Nanobody variants against a Halomonadaceae cysteine methyltransferase

An arginine projecting from a helix was the most distinctive residue of this site on a cysteine methyltransferase from Halomonadaceae. It offered a long side chain to lie against and a charged tip capable of hydrogen bonding, and two loops of the starting nanobody (VHH) converged on it. All structures and outcomes reported here were computed, and remain plausible predictions that no measurement has verified.

Target sequence: MRAQLREQVTTIIARIPSGRVTTYGRIAKMTEGATARSVGAVLRTLPAGHQLPWYRVVAAGGRLADHEGAVEQRQQLAAEGIMFDERGRIPSHYFWPD

Starting nanobody: EVQLVESGGGLVQPGGSLRLSCAASGFTFSKSLMSWVRQAPGKGLEWVAVILDDGEFIDYVDSVKGRFTISRDNAKKSLYLQMNSLRAEDTAVYYCARHKGEDGPPSIDHLVRGQGTLVTVSS

The two are predicted to dock like this:
Amino acid sequence: MRAQLREQVTTIIARIPSGRVTTYGRIAKMTEGATARSVGAVLRTLPAGHQLPWYRVVAAGGRLADHEGAVEQRQQLAAEGIMFDERGRIPSHYFWPD
Amino acid sequence: EVQLVESGGGLVQPGGSLRLSCAASGFTFSKSLMSWVRQAPGKGLEWVAVILDDGEFIDYVDSVKGRFTISRDNAKKSLYLQMNSLRAEDTAVYYCARHKGEDGPPSIDHLVRGQGTLVTVSS
């Protein structure tokens, strides 16, 4: 896979506004050839010290990470004003782009 | 219980080649995102290469692009790293790593790794 895809993905992530989220699949559709899974692989292999808003990228249906990182992800999103539904998911009106 | 057992490390001269292998068990290897990571003496862990479960996405840290090739054999539950044109800076303990979860972006600290295999590149 080409370094171009990683750069496309990271550029999109950097542009997600505060208080908004997007999904792995939505990011993939903005790229030339990424899939939701490859977007996830990019996020999981970001270099140490990156300042990308990784926590603004969520799974389909507004679901948070399926591992320990969900605690921090939830905290960061809540600090940006996101209100979670009763299932702990992010309502669709927070999704970027419109 | 998840187990990752690396092998194939050793002493090699600059410009040489090695092939690392990793035998995996205790999880669904064929549905797991896998990486090689390494730790040079006195340094932290560095991600080296990643491969999706079906091989459709592969990426490398810039310093090894064109020299290293990651691959997997899902039937044998094995992960490989072919290392060519080795340099002194590649000296490290190399770990086979499974990424936790399939959703959400973990840091490199959210890896399950084996005991590692030592690669020494020296004249």

Residues were numbered sequentially along each chain, without an antibody numbering scheme. The central arginine, target Arg44, met binder Leu33 in CDR1 and several residues of CDR3. CDR2 covered the adjoining helical surface and formed salt bridges with target Arg6 and Arg37, while CDR3 extended toward target Tyr24, Trp54 and the loop around His67. Each step introduced one mutation into the current lead, the best design up to that point.

Step 1. With glycine 104 changed to proline in CDR3, the predicted interface was likely equal to that of the starting design. Glycine's backbone hydrogen bond to target Tyr24 gave way to one with His67, and the proline ring lay against target Tyr24, Gly40, Leu43 and Arg44. The extra contact brought no net benefit, and glycine stayed.

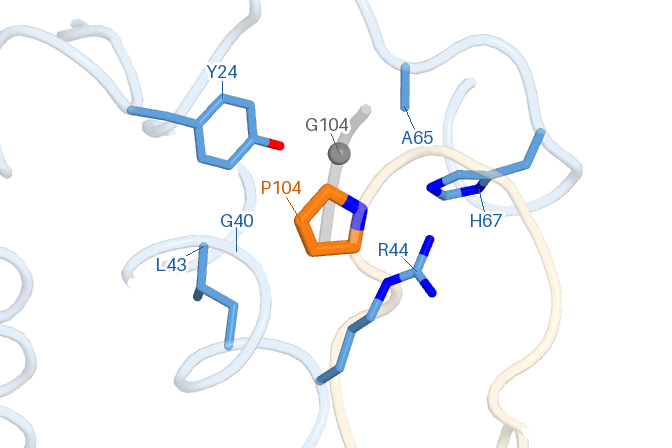
Glycine 104 (gray) to proline (orange), with target residues including Tyr24, Arg44 and His67 in blue. In every panel, a dashed line is a polar contact in that particular model; the description keeps to bonds found in a majority of the models.

Step 2. When glutamate 56 in CDR2 was mutated to methionine, predicted affinity held. Glutamate had only grazed target Thr35, and methionine found no lasting partner, suggesting a peripheral position. The current lead was unchanged.

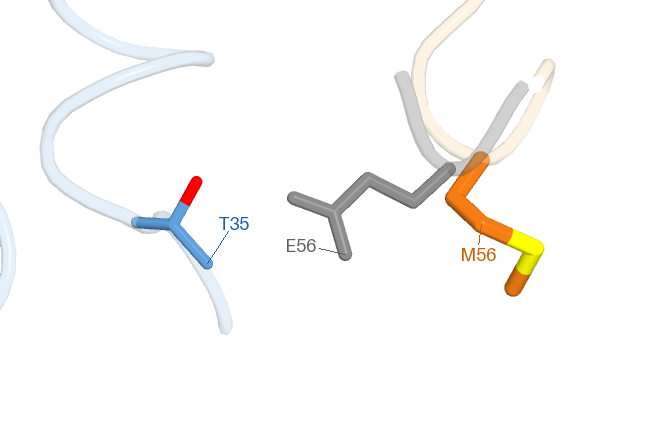
Glutamate 56 to methionine, with target Thr35.

Step 3. Glycine 101 to leucine, in CDR3, was flagged as a predicted affinity loss and was dropped. The backbone hydrogen bond to target Arg44 survived, but leucine added no packing, and binder Glu102 and Asp103 lost contacts with target Asp66. The larger, less flexible residue may have shifted the loop.

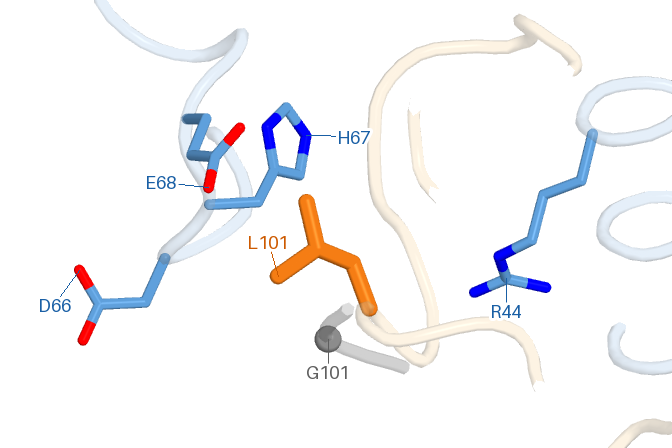
Glycine 101 to leucine, with target Arg44, Asp66, His67 and Glu68.

Step 4. The net result of serine 107 to glycine, in CDR3, was improved predicted binding, and this variant became the current lead. Serine had made no persistent contact, and glycine merely brushed target Arg44. The contacts did not explain the gain, although added backbone freedom might have helped the loop settle.

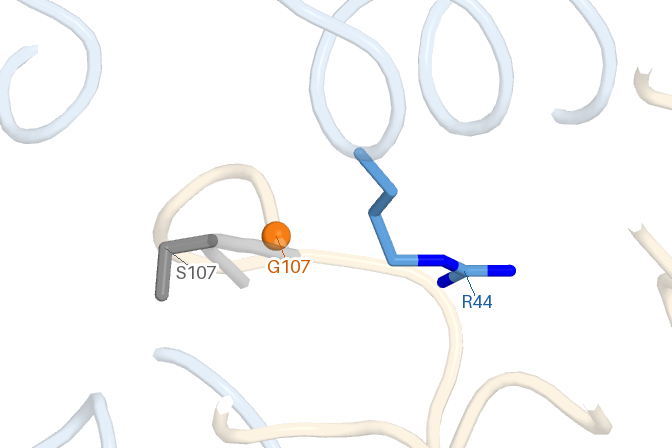
Serine 107 to glycine, with target Arg44.

Step 5. For aspartate 59 to tryptophan, in CDR2, the modelled interface was likely worse than that of the current lead. A salt bridge with target Arg6 was replaced by ring packing, and binder Trp47 lost its own contact with that arginine. New hydrogen bonds elsewhere apparently failed to compensate, and aspartate was retained.

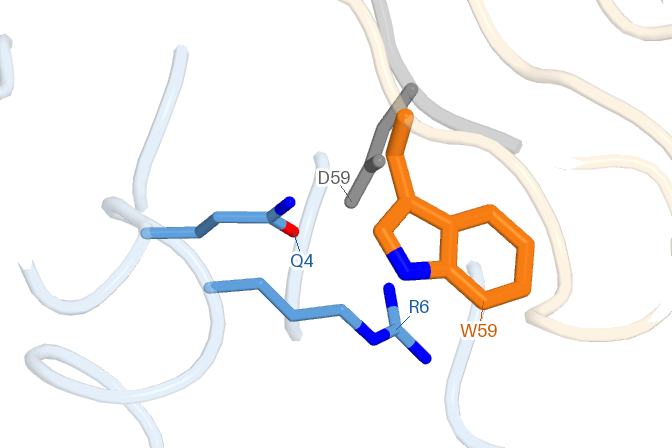
Aspartate 59 to tryptophan, with target Gln4 and Arg6.

Step 6. When leucine 52 in CDR2 was changed to glutamate, predicted affinity fell sharply. Leucine had rested against target Arg37, whereas the variant could not be placed reliably on the target and was discarded. Although an acid might seem suited to an arginine, burying its charge near binder Asp53 and Asp54 may have been costly.

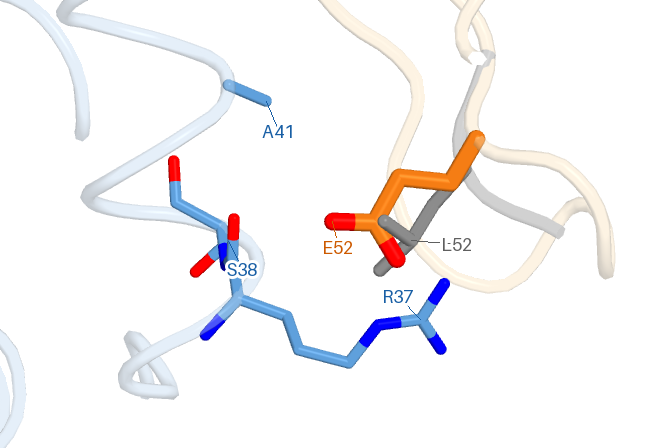
Leucine 52 to glutamate, with target Arg37, Ser38 and Ala41.

Step 7. Proline 105 to methionine, in CDR3, registered as probably neutral for computed affinity. Proline had touched target Trp54, His67 and Gly69, while methionine lay along His67 and Glu68. One set of packing contacts seemed to substitute for the other, and proline remained.

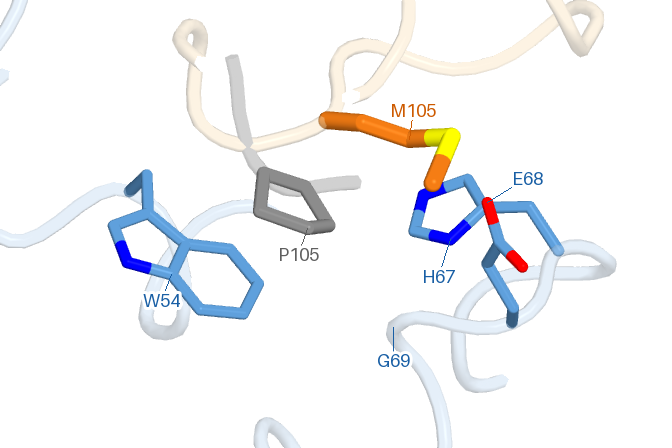
Proline 105 to methionine, with target Trp54, His67, Glu68 and Gly69.

Step 8. On balance, aspartate 103 to glycine, in CDR3, left predicted binding unaffected and was not adopted. The backbone hydrogen bond to target His67 persisted. Removing the side chain sacrificed contact with target Tyr24 but also withdrew a negative charge from beside target Asp66, two effects that may have cancelled.

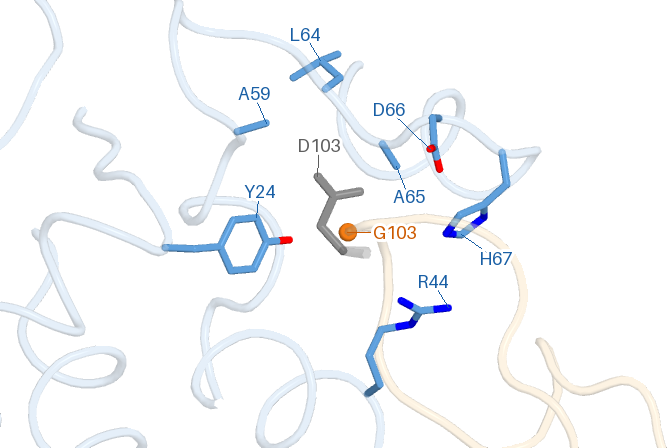
Aspartate 103 to glycine, with target Tyr24, Asp66 and His67.

Step 9. With glutamate 102 changed to tyrosine in CDR3, the predicted interface was likely better than that of the current lead, and the mutation was carried forward. The backbone kept its hydrogen bond to target Arg44 and lost the one to Asp66, while the ring settled against target Arg37 and Gly40. Aromatic rings pair well with arginine and can approach a helix closely at glycine, which plausibly contributed. Binder Pro105 also gained a backbone hydrogen bond to target Arg44.

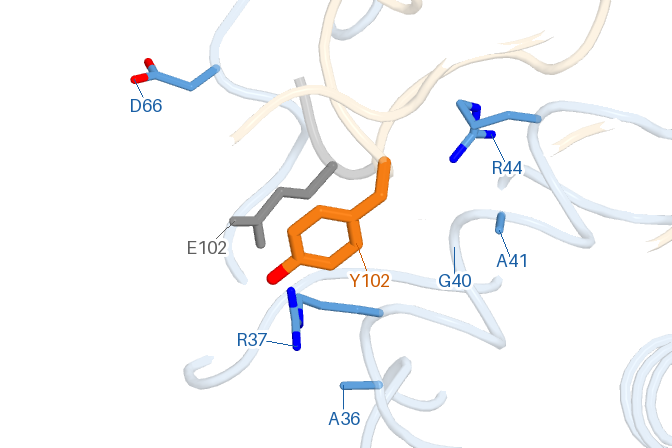
Glutamate 102 to tyrosine, with target Arg37, Gly40, Arg44 and Asp66.

Step 10. When phenylalanine 57 in CDR2 was mutated to proline, expected affinity fell. The phenyl ring had covered a largely nonpolar patch formed by target Leu5, Ser38, Ala41 and Val42, with which proline made no stable contact. Uncovering this patch probably explained the decline, together with lost packing by binder Leu33, Leu52 and His99. Phenylalanine was kept.

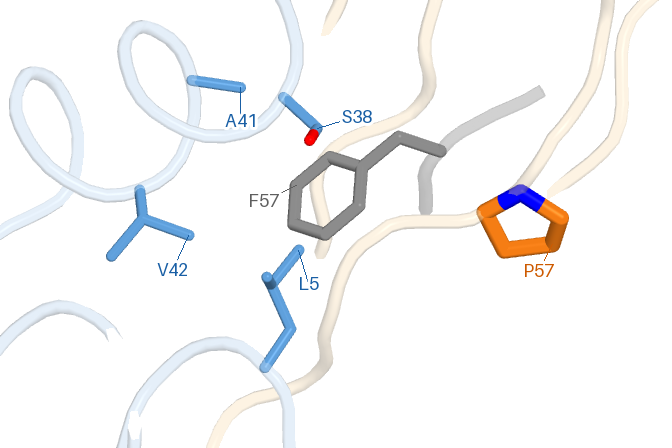
Phenylalanine 57 to proline, with target Leu5, Ser38, Ala41 and Val42.

Step 11. Proline 105 to histidine was marked as a loss in predicted affinity and was set aside. Proline had contacted target Trp54 and Gly69 and hydrogen-bonded through its backbone to Arg44, whereas histidine touched only target His67. Binder Tyr102 and Asp103 also lost contacts, suggesting that the disturbance spread along CDR3.

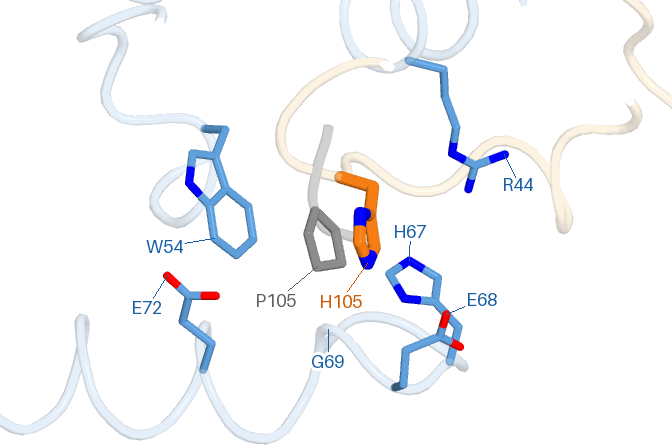
Proline 105 to histidine, with target Arg44, Trp54, His67 and Gly69.

Step 12. Overall, aspartate 54 to glutamine, in CDR2, left modelled binding about the same, and the current lead stood. A salt bridge to target Arg37 disappeared, and glutamine made no regular contact. Binder Tyr102 gained a hydrogen bond to the same arginine, which may have offset the loss.

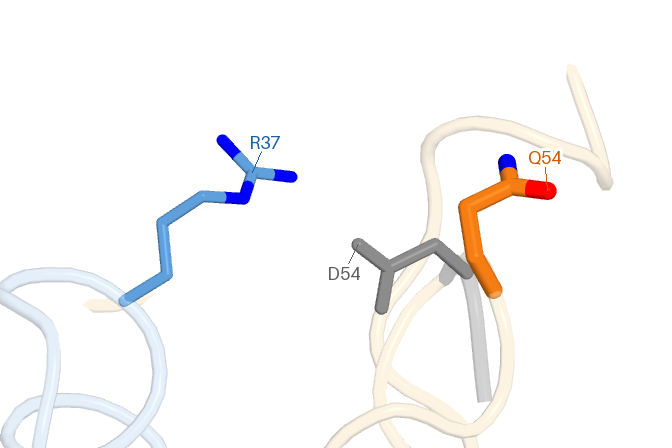
Aspartate 54 to glutamine, with target Arg37.

Step 13. For phenylalanine 57 to tyrosine, the computed interface was likely on a par with that of the current lead. Both rings covered target Leu5, Ser38, Ala41 and Val42. The patch thus appeared to accept either aromatic residue without benefiting from the hydroxyl, and phenylalanine stayed.

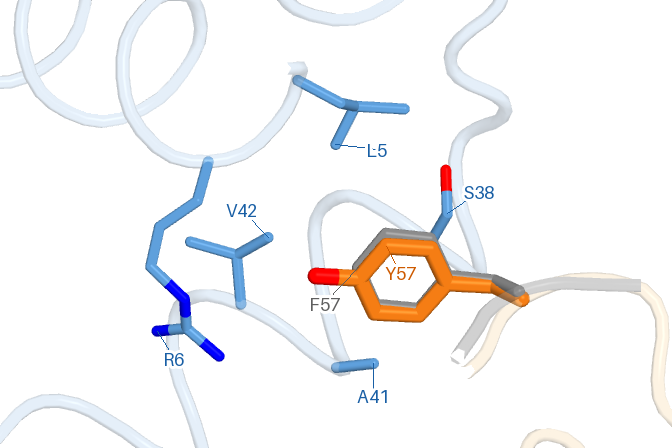
Phenylalanine 57 to tyrosine, with target Leu5, Ser38, Ala41 and Val42.

Step 14. When serine 35 in CDR1 was changed to lysine, predicted affinity dropped steeply. Serine had made only glancing contact with target Thr45, and no dependable binding arrangement emerged for the variant, which was rejected. A long, positive side chain probably lacked room here and may have been repelled by target Arg44.

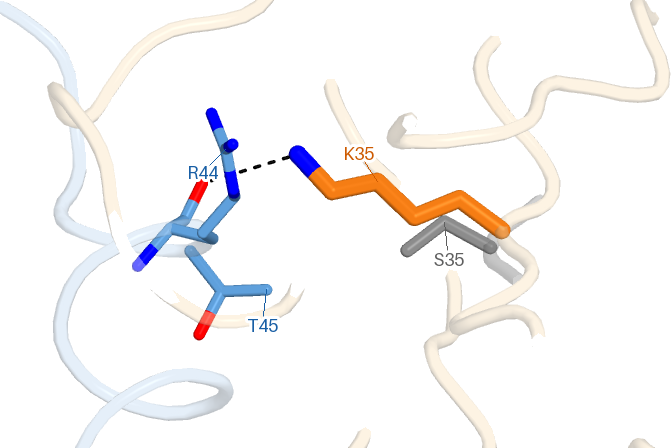
Serine 35 to lysine, with target Arg44 and Thr45.

Step 15. Proline 106 to phenylalanine, in CDR3, was flagged as an expected affinity loss. Proline had nestled against target Leu46, His50 and Trp54, but phenylalanine lay instead against target Arg44, His67 and Gly69. The larger ring apparently did not fit the original nonpolar and aromatic surface, so proline was retained.

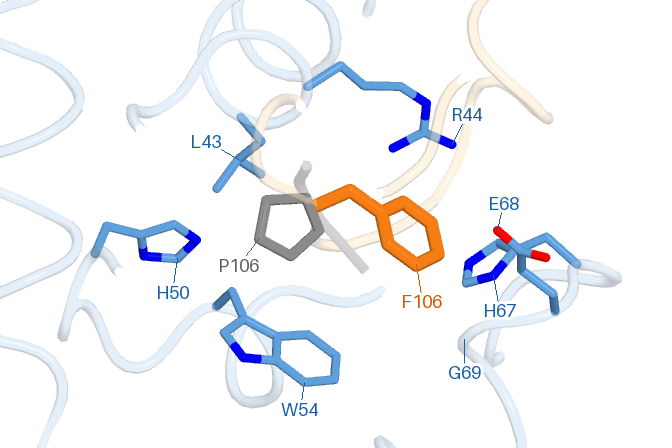
Proline 106 to phenylalanine, with target Arg44, His50, Trp54, His67 and Gly69.

Step 16. The outcome of aspartate 103 to phenylalanine was improved predicted binding, and this variant became the current lead. Aspartate had touched target Tyr24 and Ala65 and hydrogen-bonded to His67. Phenylalanine instead sat among target Tyr24, Ala36, Arg37 and Gly40, with a backbone hydrogen bond to Arg44, and binder Gly104 regained its bond to target Tyr24. Since glycine at 103 had earlier been neutral, the gain probably owed more to the ring than to removal of the charge.

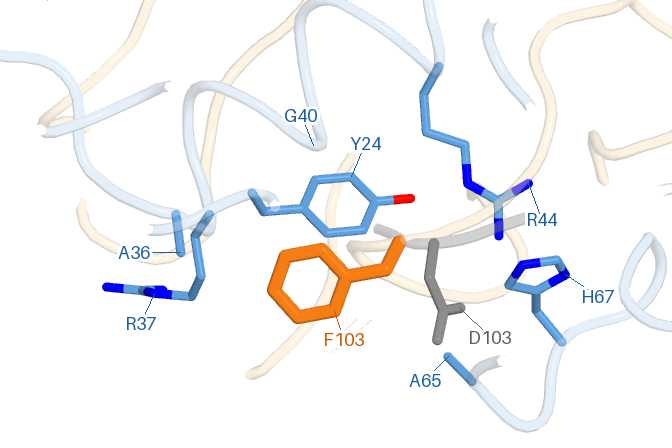
Aspartate 103 to phenylalanine, with target Tyr24, Ala36, Arg37, Gly40 and Arg44.

Step 17. With glycine 104 changed to proline in this altered loop, the predicted interface was likely far worse than that of the current lead, and glycine stayed. Proline again exchanged the backbone hydrogen bond to target Tyr24 for one to His67, now lying against target Tyr24, Leu43 and Trp54. Binder Tyr102 and Phe103 lost contact with target Arg37 and Ala36, respectively. Given the neutral result in step 1, the remodelled loop may have come to depend on a conformation that proline could not adopt.

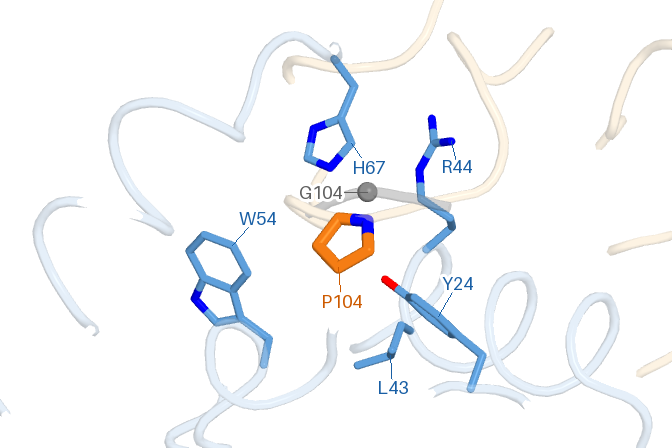
Glycine 104 to proline, with target Tyr24, Leu43, Trp54 and His67.

Step 18. When tyrosine 102 was mutated to histidine, computed affinity held steady. Each side chain rested against target Arg37, suggesting that a smaller aromatic ring could serve the same role. The current lead kept tyrosine.

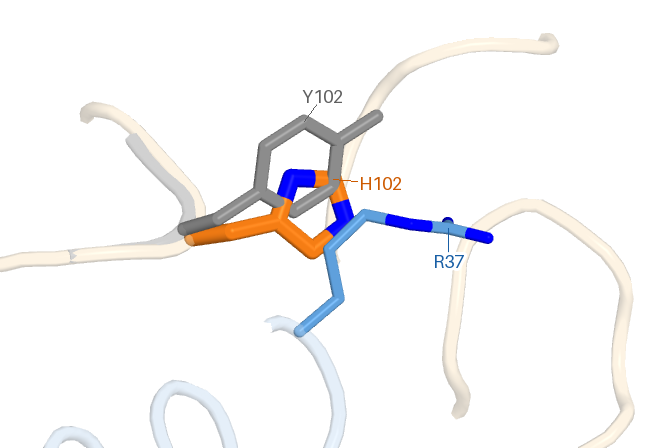
Tyrosine 102 to histidine, with target Arg37.

Step 19. Proline 105 to alanine registered as a predicted affinity loss and was not kept. Alanine preserved the backbone hydrogen bond to target Arg44 and the contact with Trp54, but no longer reached target His67, Glu68 or Gly69. Like histidine, and unlike the tolerated methionine, it touched neither of the last two. Reaching that part of the target loop may therefore have mattered, although the three mutations were made in different leads.

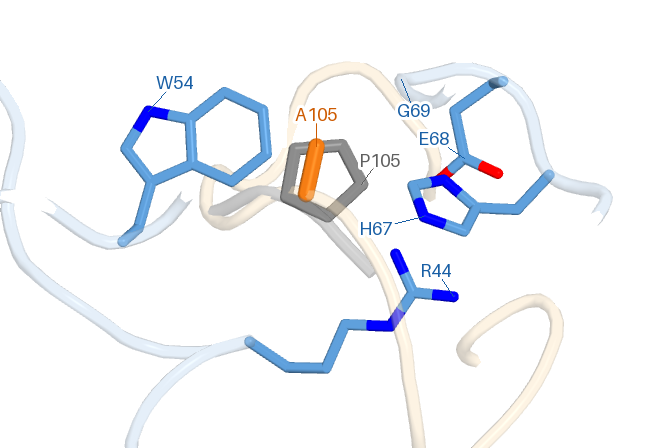
Proline 105 to alanine, with target Arg44, Trp54, His67, Glu68 and Gly69.

The best design in the series was that of step 16, combining serine 107 to glycine, glutamate 102 to tyrosine and aspartate 103 to phenylalanine. Its interface was modelled with confidence, and its predicted binding was far better than that of the starting nanobody.

Final sequence: EVQLVESGGGLVQPGGSLRLSCAASGFTFSKSLMSWVRQAPGKGLEWVAVILDDGEFIDYVDSVKGRFTISRDNAKKSLYLQMNSLRAEDTAVYYCARHKGYFGPPGIDHLVRGQGTLVTVSS

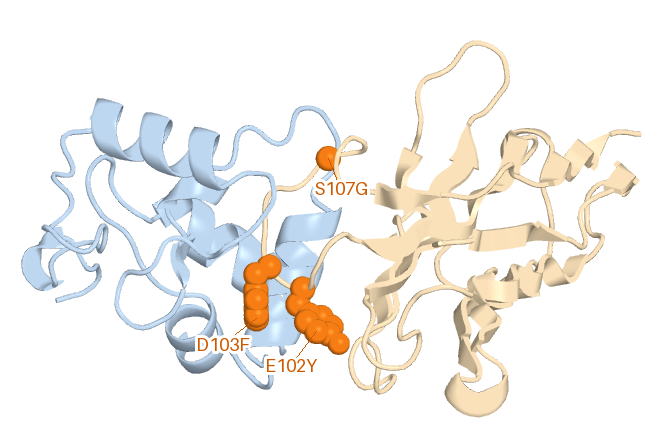
The final complex, with the target in pale blue, the binder in pale orange and the side chains differing from the start as orange spheres.

Taken together, the predictions favored a binder whose CDR3 presented aromatic rather than acidic side chains to this arginine-rich site: tyrosine or histidine at 102 against target Arg37, and phenylalanine at 103 between target Tyr24 and the helix bearing Gly40. The loop backbone meanwhile hydrogen-bonded to target Arg44. This arrangement did best with glycine at binder positions 104 and 107, a compact proline at 106 beside target Trp54, and a residue at 105, such as proline, that reached target Glu68 or Gly69.

In CDR2, the predictions favored leucine at 52, phenylalanine or tyrosine at 57 over the nonpolar patch, and aspartate at 59 opposite target Arg6, whereas binder positions 54 and 56 each tolerated a substitution. Binder Leu33, Trp47, Val50, Asp53 and His99 also supported the interface but were never varied. The predictions disfavored lysine at 35, glutamate at 52, loss of the aromatic ring at 57, bulky replacements at 59, 101 and 106, histidine or alanine at 105, and proline at 104 once the surrounding loop had been remodelled.